# A two-helix minibinder on a Bacteroidales terminase

The binder covered a long, mostly helical surface of a terminase from Bacteroidales. Methionines, leucines and isoleucines made up the middle of this surface, with polar and charged side chains around them.

Target sequence: MTKKEIEIRKGYAFRLFMSGESQKAIAKTIGSSEVTVSRWANKEGWEQQRQDQNTSTLTLANMMMQAAKKMSELIISNIESGNADIDSITKCSDNLCKIMKAAERIANTVTRATVIDVIIALDRWIVERSKTDSNLTPELVDTITNLHRGYIEHITENELN

The binder had 63 residues, arranged as two helices, a connecting loop and a C-terminal tail.

Starting sequence: LKKHIKKLLKYKKQLEAALEKNPAPSPKTRRILSKMAKELEKYEKAAKEMVKSGKNPATASSR

This is the structural model for those sequences.
């Protein structure tokens, strides 16, 4: 394989790894050995990079929701067993409600920001394509991008719909 | 934003450790949950401000 072919294949493997694919599945998908994928992952620190991705805002919100659900299950179990410290149960439940509501609001905020980023990237792609696509007249491009900005304003003030 | 994330992950680990030793609601777990709730609200406020300025909280470094 050429140096460029190796880099392309490694880049694809990295994207699959970051999406959560196992090294075995990655090797099968890209037609490489598990040893090769393991060597790339170790040399380039893919596990650390995946851990960094897992601390992203959306992953954080999901993780906090999961922690809140686990504690909620323990509260229910303690109530059912009759061994309840009512003051602790009440105050933990209040804090769990706050965590769950805040995590939900954070996820919605990030989802809106991500949609905005995608729309901006799409507009850049449309402008670049218009250089070689005569169907994309300046007037059409302006119309499309103005509509996109209108939608961005809409979702900034409203829920995603 | 990354500083809030690190604190929240620390509190999550503290909660998990506390529940491993005592799998029940307690004053200790209440305090950990309170710290998590407060830090999440700070993170939410910072994230909303970043969106108002045209930035994405998921990709931007926080103060």
């Amino acid at each position: 394989m050429t140096k460029k072919e190796i880099e392309i294949r490694k880049g694809y493997a990295f994207r699959l790894f970051m999406s959560g694919e196992s090294q075995k599945a990655i090797a099968k998908t890209i037609g490489s050995s598990e040893v090769t994928v393991s060597r790339w992952a170790n040399k380039e620190g893919w596990e650390q990079q995946r851990q960094d991705q897992n601390t992203s805002t959306l992953t954080l919100a999901n993780m906090m929701m999961q922690a809140a659900k686990k504690m909620s299950e323990l509260i229910i179990s303690n109530i059912e067993s009759g061994n309840a410290d009512i003051d602790s149960i009440t105050k933990c439940s209040d804090n769990l409600c706050k965590i769950m509501k805040a995590a939900e609001r954070i996820a919605n905020t990030v989802t809106r920001a991500t949609v905005i980023d995608v729309i901006i990237a799409l507009d850049r792609w449309i402008v670049e394509r218009s250089k070689t696509d005569s169907n994309l007249t300046p007037e059409l491009v302006d119309t499309i991008t103005n509509l996109h900005r209108g939608y961005i304003e809409h979702i900034t003030e409203n829920e995603l719909n | 934003l990354k500083k809030h994330i690190k604190k929240l992950l620390k509190y999550k680990k503290q909660l998990e450790a506390a529940l491993e030793k005592n799998p029940a609601p307690s004053p200790k777990t209440r305090r950990i949950l309170s710290k998590m709730a407060k830090e999440l609200e700070k993170y939410e406020k910072a994230a909303k401000e970043m969106v108002k300025s045209g930035k994405n909280p998921a990709t931007a470094s926080s103060r």

Each design made one replacement in the current lead, meaning the best sequence up to that point. All structures and binding changes here were computed by a model that scores predicted interfaces, and none was measured.

## The tail and the middle of helix 1

With A58S, in the binder's tail, the modelled interface deteriorated. The alanine had only grazed target T57 and V110, yet with serine the binder could not be placed reliably. Such light contacts do not explain the cost of an added hydroxyl. The starting sequence remained the lead.

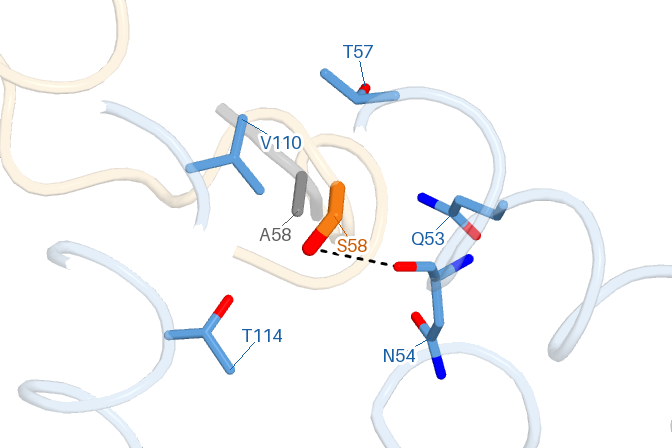
Binder A58S near target T57, V110 and T114, with the old side chain in gray, the new one in orange and target residues in blue. The close-ups each come from a single predicted structure, whose polar contacts are dashed; only those that persist from model to model count as bonds in the text.

K13R, in helix 1, was predicted to bind more tightly. The lysine had had no consistent partner, whereas arginine lay against target Q48 and formed a salt bridge with target D52. Binder L9 also gained contact with that aspartate. The guanidinium group, with its longer reach and a shape suited to pairing with a carboxylate, probably made the difference. This design became the current lead.

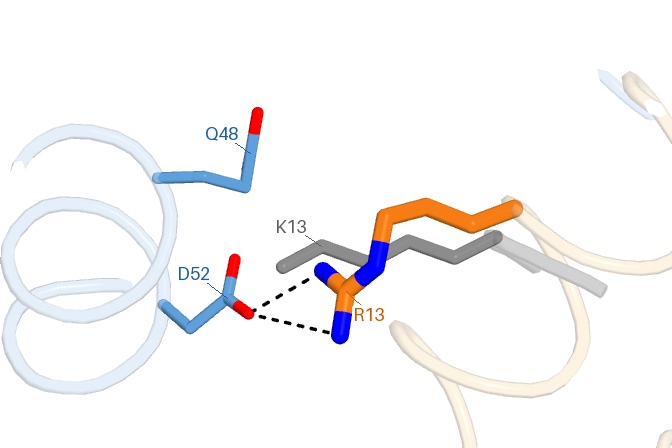
Binder K13R with target Q48 and D52.

R13T, at the same position, was inferior by the score. The contacts with target Q48 and D52 disappeared, as did the one between binder L9 and target D52. Threonine is short and neutral, and since lysine had also done less well, the site seemed to reward arginine's geometry as well as its charge. Arginine stayed.

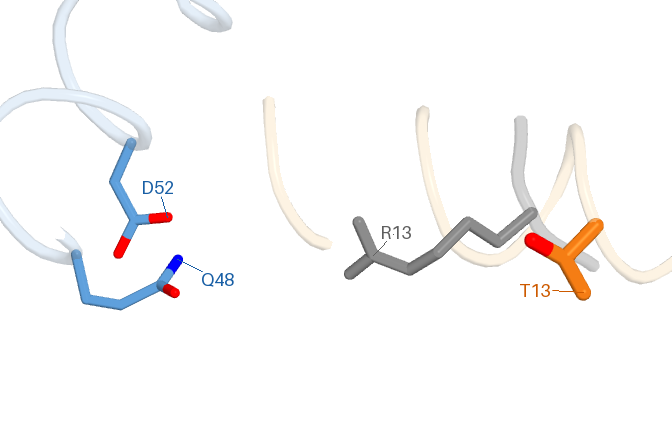
Binder R13T with target Q48 and D52.

## The loop between the helices

The P25L design was predicted to bind more weakly than the current lead. The binder's proline had nestled among target M71, I75, N78, S88 and I89, and leucine left the pose uncertain. Both residues are nonpolar, so the compact ring, or its restraint on the loop backbone, was probably what suited this pocket.

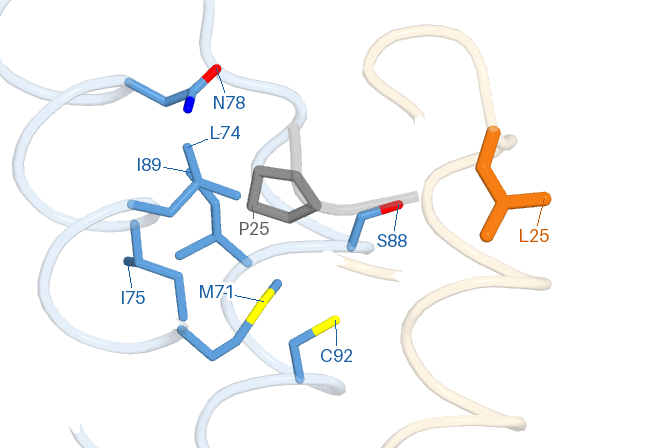
Binder P25L, overlaid on the earlier design's pose, among target M71, I75, N78, S88 and I89.

One residue earlier, A24F made the modelled interface deteriorate sharply. Alanine had sat at the edge of contact with target L74 and N78, and the phenylalanine variant had no dependable pose. A large ring may have crowded the loop and unseated the neighboring binder P25, though there were no reliable new contacts to confirm this. Neither loop replacement was kept.

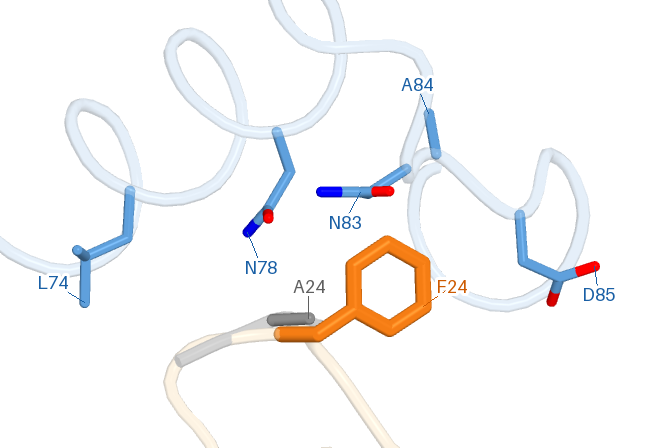
Binder A24F near target L74, N78, N83, A84 and D85.

## Helix 2 and the adjoining tail

Y43L, in helix 2, was far inferior by the score. Tyrosine had hydrogen-bonded to target T57 while packing against target T57, L60 and I106. With leucine, the model found no convincing placement for the binder. Leucine lacks both the aromatic ring and the hydroxyl, so either loss, or both, could have been responsible. Tyrosine was retained.

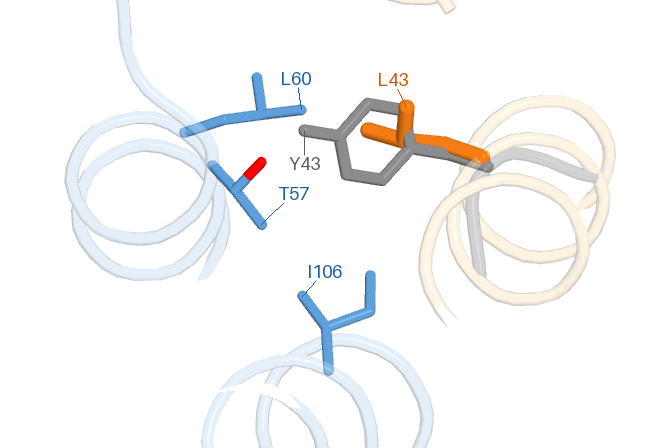
Binder Y43L, overlaid on the earlier design's pose, with target T57, L60 and I106.

Back in the tail, A58P was predicted to bind much more weakly. As with serine, alanine's marginal contacts with target T57 and V110 gave way to an uncertain pose. Serine and proline both differ from alanine in backbone preference, proline drastically, which suggests that the local shape of the tail mattered. The current lead still carried only K13R.

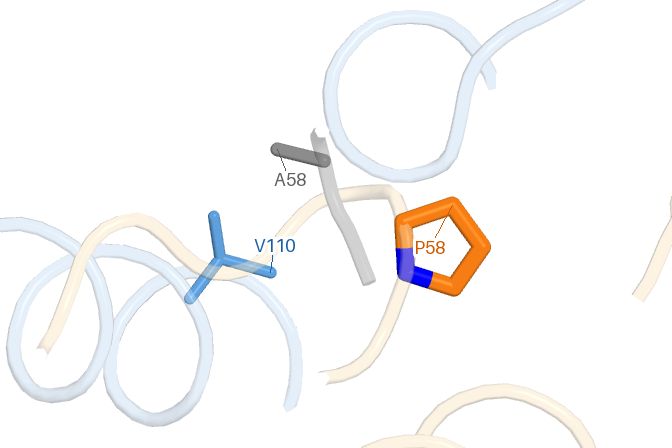
Binder A58P, overlaid on the earlier design's pose, near target V110.

The modelled interface improved greatly with R30E, near the start of helix 2. Arginine had rested against target K91, putting like charges together, and had a backbone hydrogen bond to target N95. Glutamate still touched that lysine and hydrogen-bonded to that asparagine, and it added packing against target C92. No salt bridge was identified, but exchanging repulsion for a complementary charge is the likeliest explanation. The current lead became K13R+R30E.

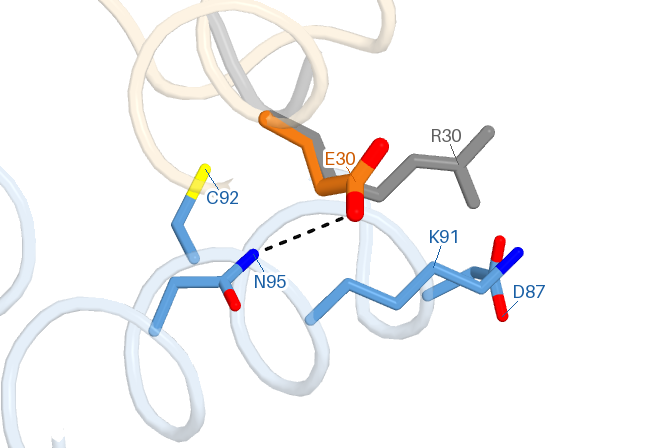
Binder R30E with target D87, K91, C92 and N95.

## The start of helix 1 and the end of helix 2

K2R, at the start of helix 1, left the modelled interface essentially unchanged. Lysine had made no persistent contact in the current lead, while arginine leaned on target Q53 and hydrogen-bonded to the backbone of target D52 and Q53. Bonds at an exposed edge may do little more than replace bonds to water. The replacement was not carried forward.

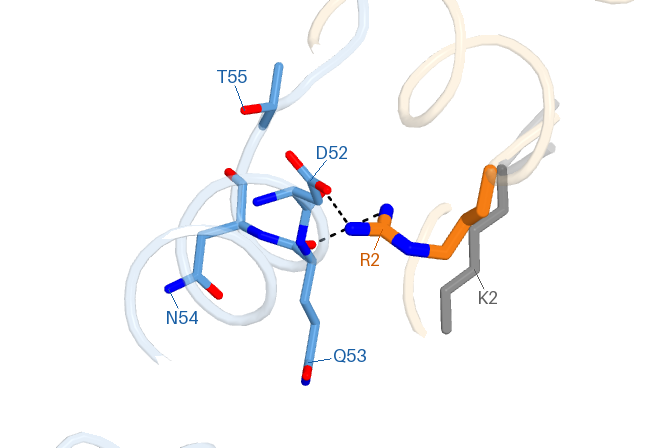
Binder K2R with target D52, Q53, N54 and T55.

A47V, late in helix 2, was superior by the score. Alanine had scarcely reached target T109, and valine's additional methyl groups packed against it. On the other helix, binder I5 gained contact with target L60. The larger side chain plausibly filled a small gap beside the threonine, and the current lead became K13R+R30E+A47V.

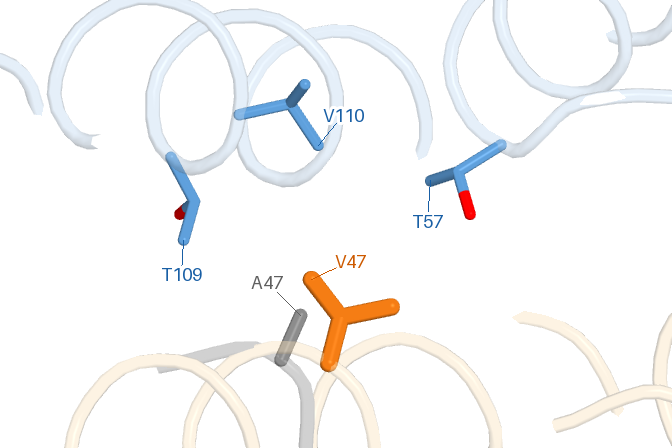
Binder A47V with target T57, T109 and V110.

The I5V design, altered in helix 1, was predicted to bind about as tightly as that lead. Isoleucine had touched target T55 and L60, and the shorter valine reached only the leucine. Binder L33 also lost contact with target I99. These losses apparently cost little, but with nothing gained, isoleucine stayed.

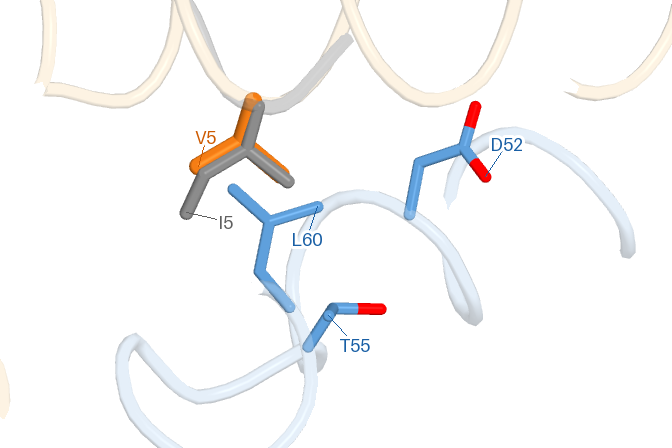
Binder I5V with target D52, T55 and L60.

K48R, in helix 2, came out level by the score and was not adopted. Lysine had placed a positive charge near target R105, and arginine did the same, so any repulsion presumably persisted. Farther away, the backbone hydrogen bond between binder P23 and target N78 dropped out without an evident penalty.

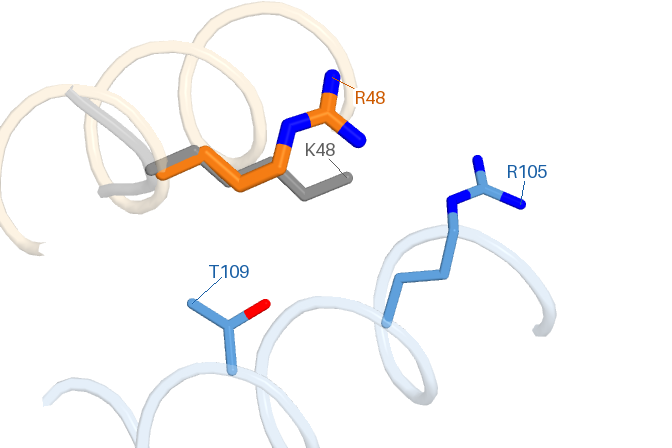
Binder K48R with target R105 and T109.

## The tip of the tail

With S62K, the modelled interface held steady. Neither serine nor lysine at the binder's penultimate position engaged the target consistently, so the added charge seemed to have no partner. The lead kept its serine.

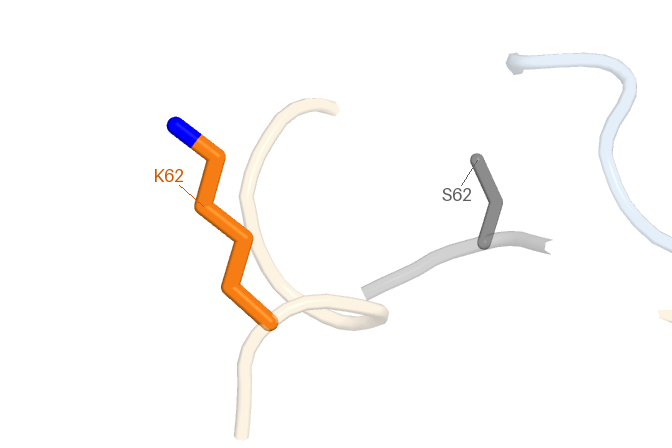
Binder S62K, with the old binder overlaid on the new pose and no target residue close enough to draw.

Changing the binder's terminal residue, R63H, made no appreciable difference to predicted binding. Arginine had no lasting contact with the target, and histidine found none. The backbone hydrogen bond between binder P23 and target N78 was again absent, and the replacement was set aside.

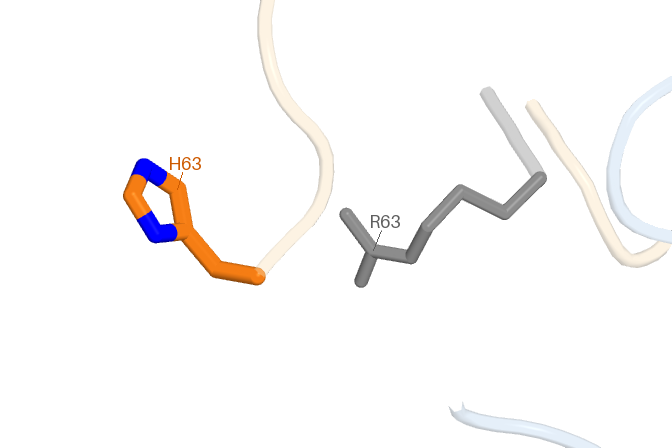
Binder R63H, with the old binder superimposed on the new pose and no target residue within drawing range.

S62G was likewise equivalent by the score, leaving the lead as it was. Glycine, like serine, formed no regular contact with the target. That both a longer side chain and none at all were tolerated suggests that this position lay outside the working interface.

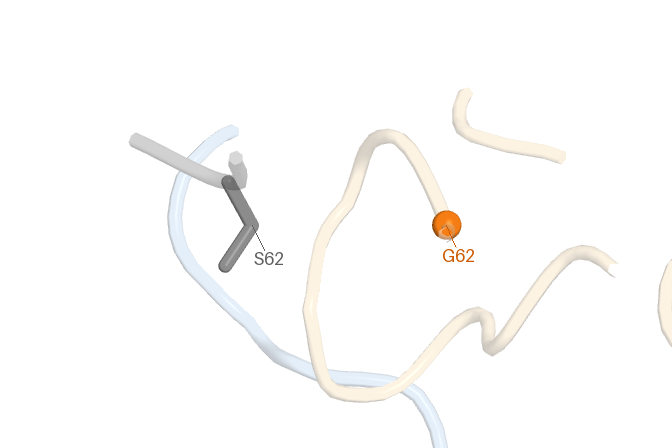
Binder S62G, with the old binder laid over the new pose and no target residue near enough to show.

## The nonpolar faces of the helices

L8F, in helix 1, caused a large deterioration in the modelled interface. Leucine had packed against target L60 and M64, but phenylalanine kept only the methionine. The adjacent binder L9 lost its contacts with target D52, T55 and L60, and a new backbone hydrogen bond between binder E30 and target N95 did not compensate. The ring was probably too bulky and levered this part of the helix away. Leucine was retained.

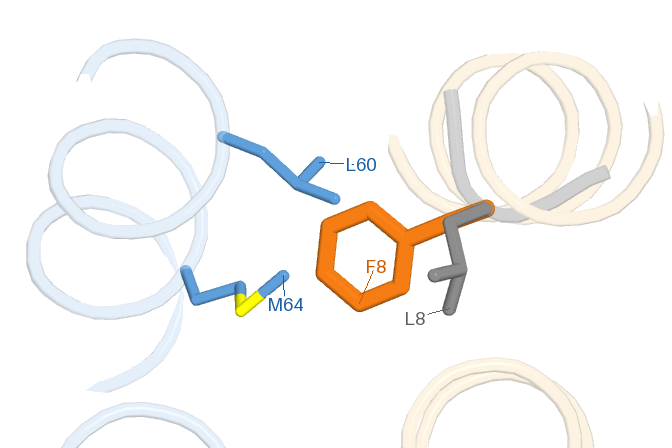
Binder L8F with target L60 and M64.

Next door, L9H was predicted to bind about as well as the current lead. Leucine had contacted target D52, T55, L60 and M63. Histidine gave up target L60, kept the others, and hydrogen-bonded to target D52 and T55. Elsewhere, binder I5, P23 and L33 lost contacts with target T55, N78 and M71, respectively. Gains and losses seemed to cancel at this partly polar site, and leucine stayed.

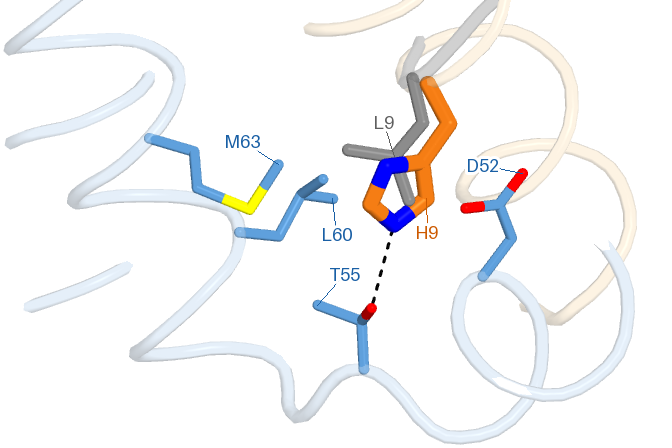
Binder L9H with target D52, T55, L60 and M63.

The modelled interface neither improved nor deteriorated noticeably with L19I, near the end of helix 1. Both isomers lay against target M71 and L74, although binder L33 lost touch with that methionine. The patch appeared to accept either branching pattern, and the lead was unchanged.

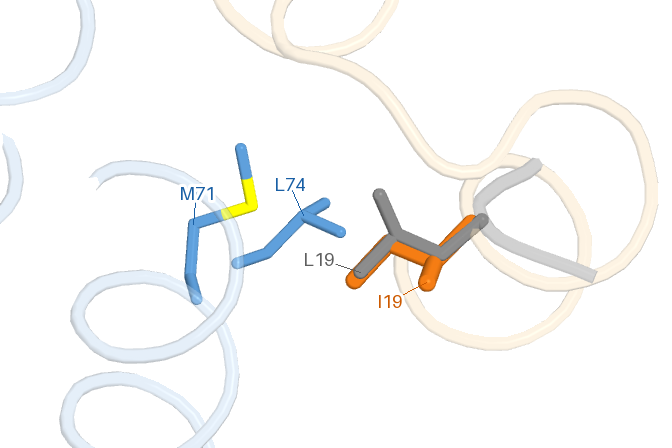
Binder L19I with target M71 and L74.

L33H, in helix 2, was predicted to bind more weakly and was not kept. Leucine had sat among target M71, C92, N95, L96 and I99, and histidine no longer reached the cysteine or the asparagine. Nearby contacts shifted too: binder L19 lost target L74, binder P23 lost its backbone hydrogen bond to target N78, and binder P25 exchanged target S88 for target L74. A flat, polar imidazole was probably a poor match for this largely hydrophobic pocket.

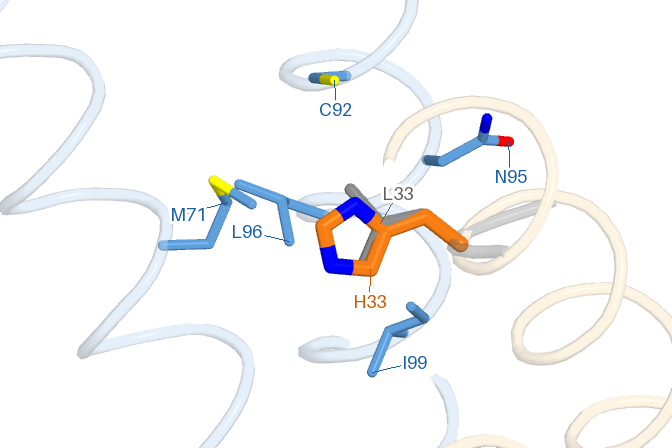
Binder L33H among target M71, C92, N95, L96 and I99.

## The interface as a whole

The best design was K13R+R30E+A47V. It was predicted to bind far more tightly than the starting sequence, and its interface was modelled with confidence.

Final sequence: LKKHIKKLLKYKRQLEAALEKNPAPSPKTERILSKMAKELEKYEKAVKEMVKSGKNPATASSR

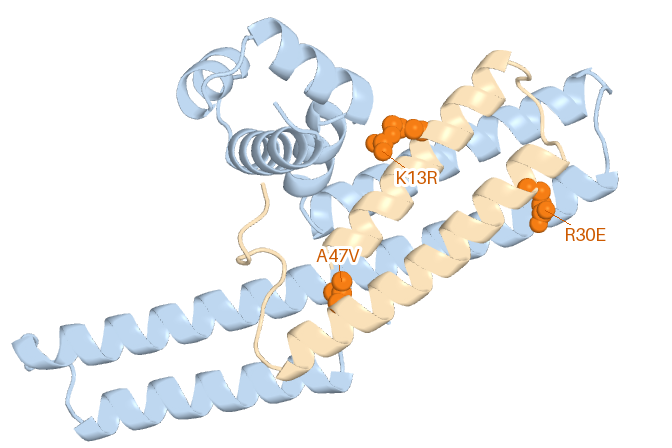
The whole final complex, with the target in pale blue, the binder in pale orange and the side chains from K13R+R30E+A47V as orange spheres.

The predictions favored a closely fitted nonpolar center, with binder L8 against target L60 and M64, binder P25 in the pocket around target I75 and I89, and binder L33 against target L96 and I99. They also favored tyrosine at binder position 43, where it combined packing with a hydrogen bond to target T57. Binder M36 and L40 extended the nonpolar surface, binder E44 paired with target R105, and binder N56 hydrogen-bonded to target T114 and D117, but these positions were never varied.

Around that center, the model preferred a binder with arginine at 13 to reach target D52, glutamate at 30 beside target K91, and valine at 47 to meet target T109. It was indifferent to the replacements tried at binder positions 2, 5, 9, 19, 48, 62 and 63, even those that added hydrogen bonds.

The predictions argued against a bulky ring at binder position 8 or 24, a polar ring at 33, leucine at 25 or 43, a short neutral side chain at 13, and a positive charge facing target K91. They also favored keeping alanine at binder positions 24 and 58, where light contact with the target did not mean freedom to change.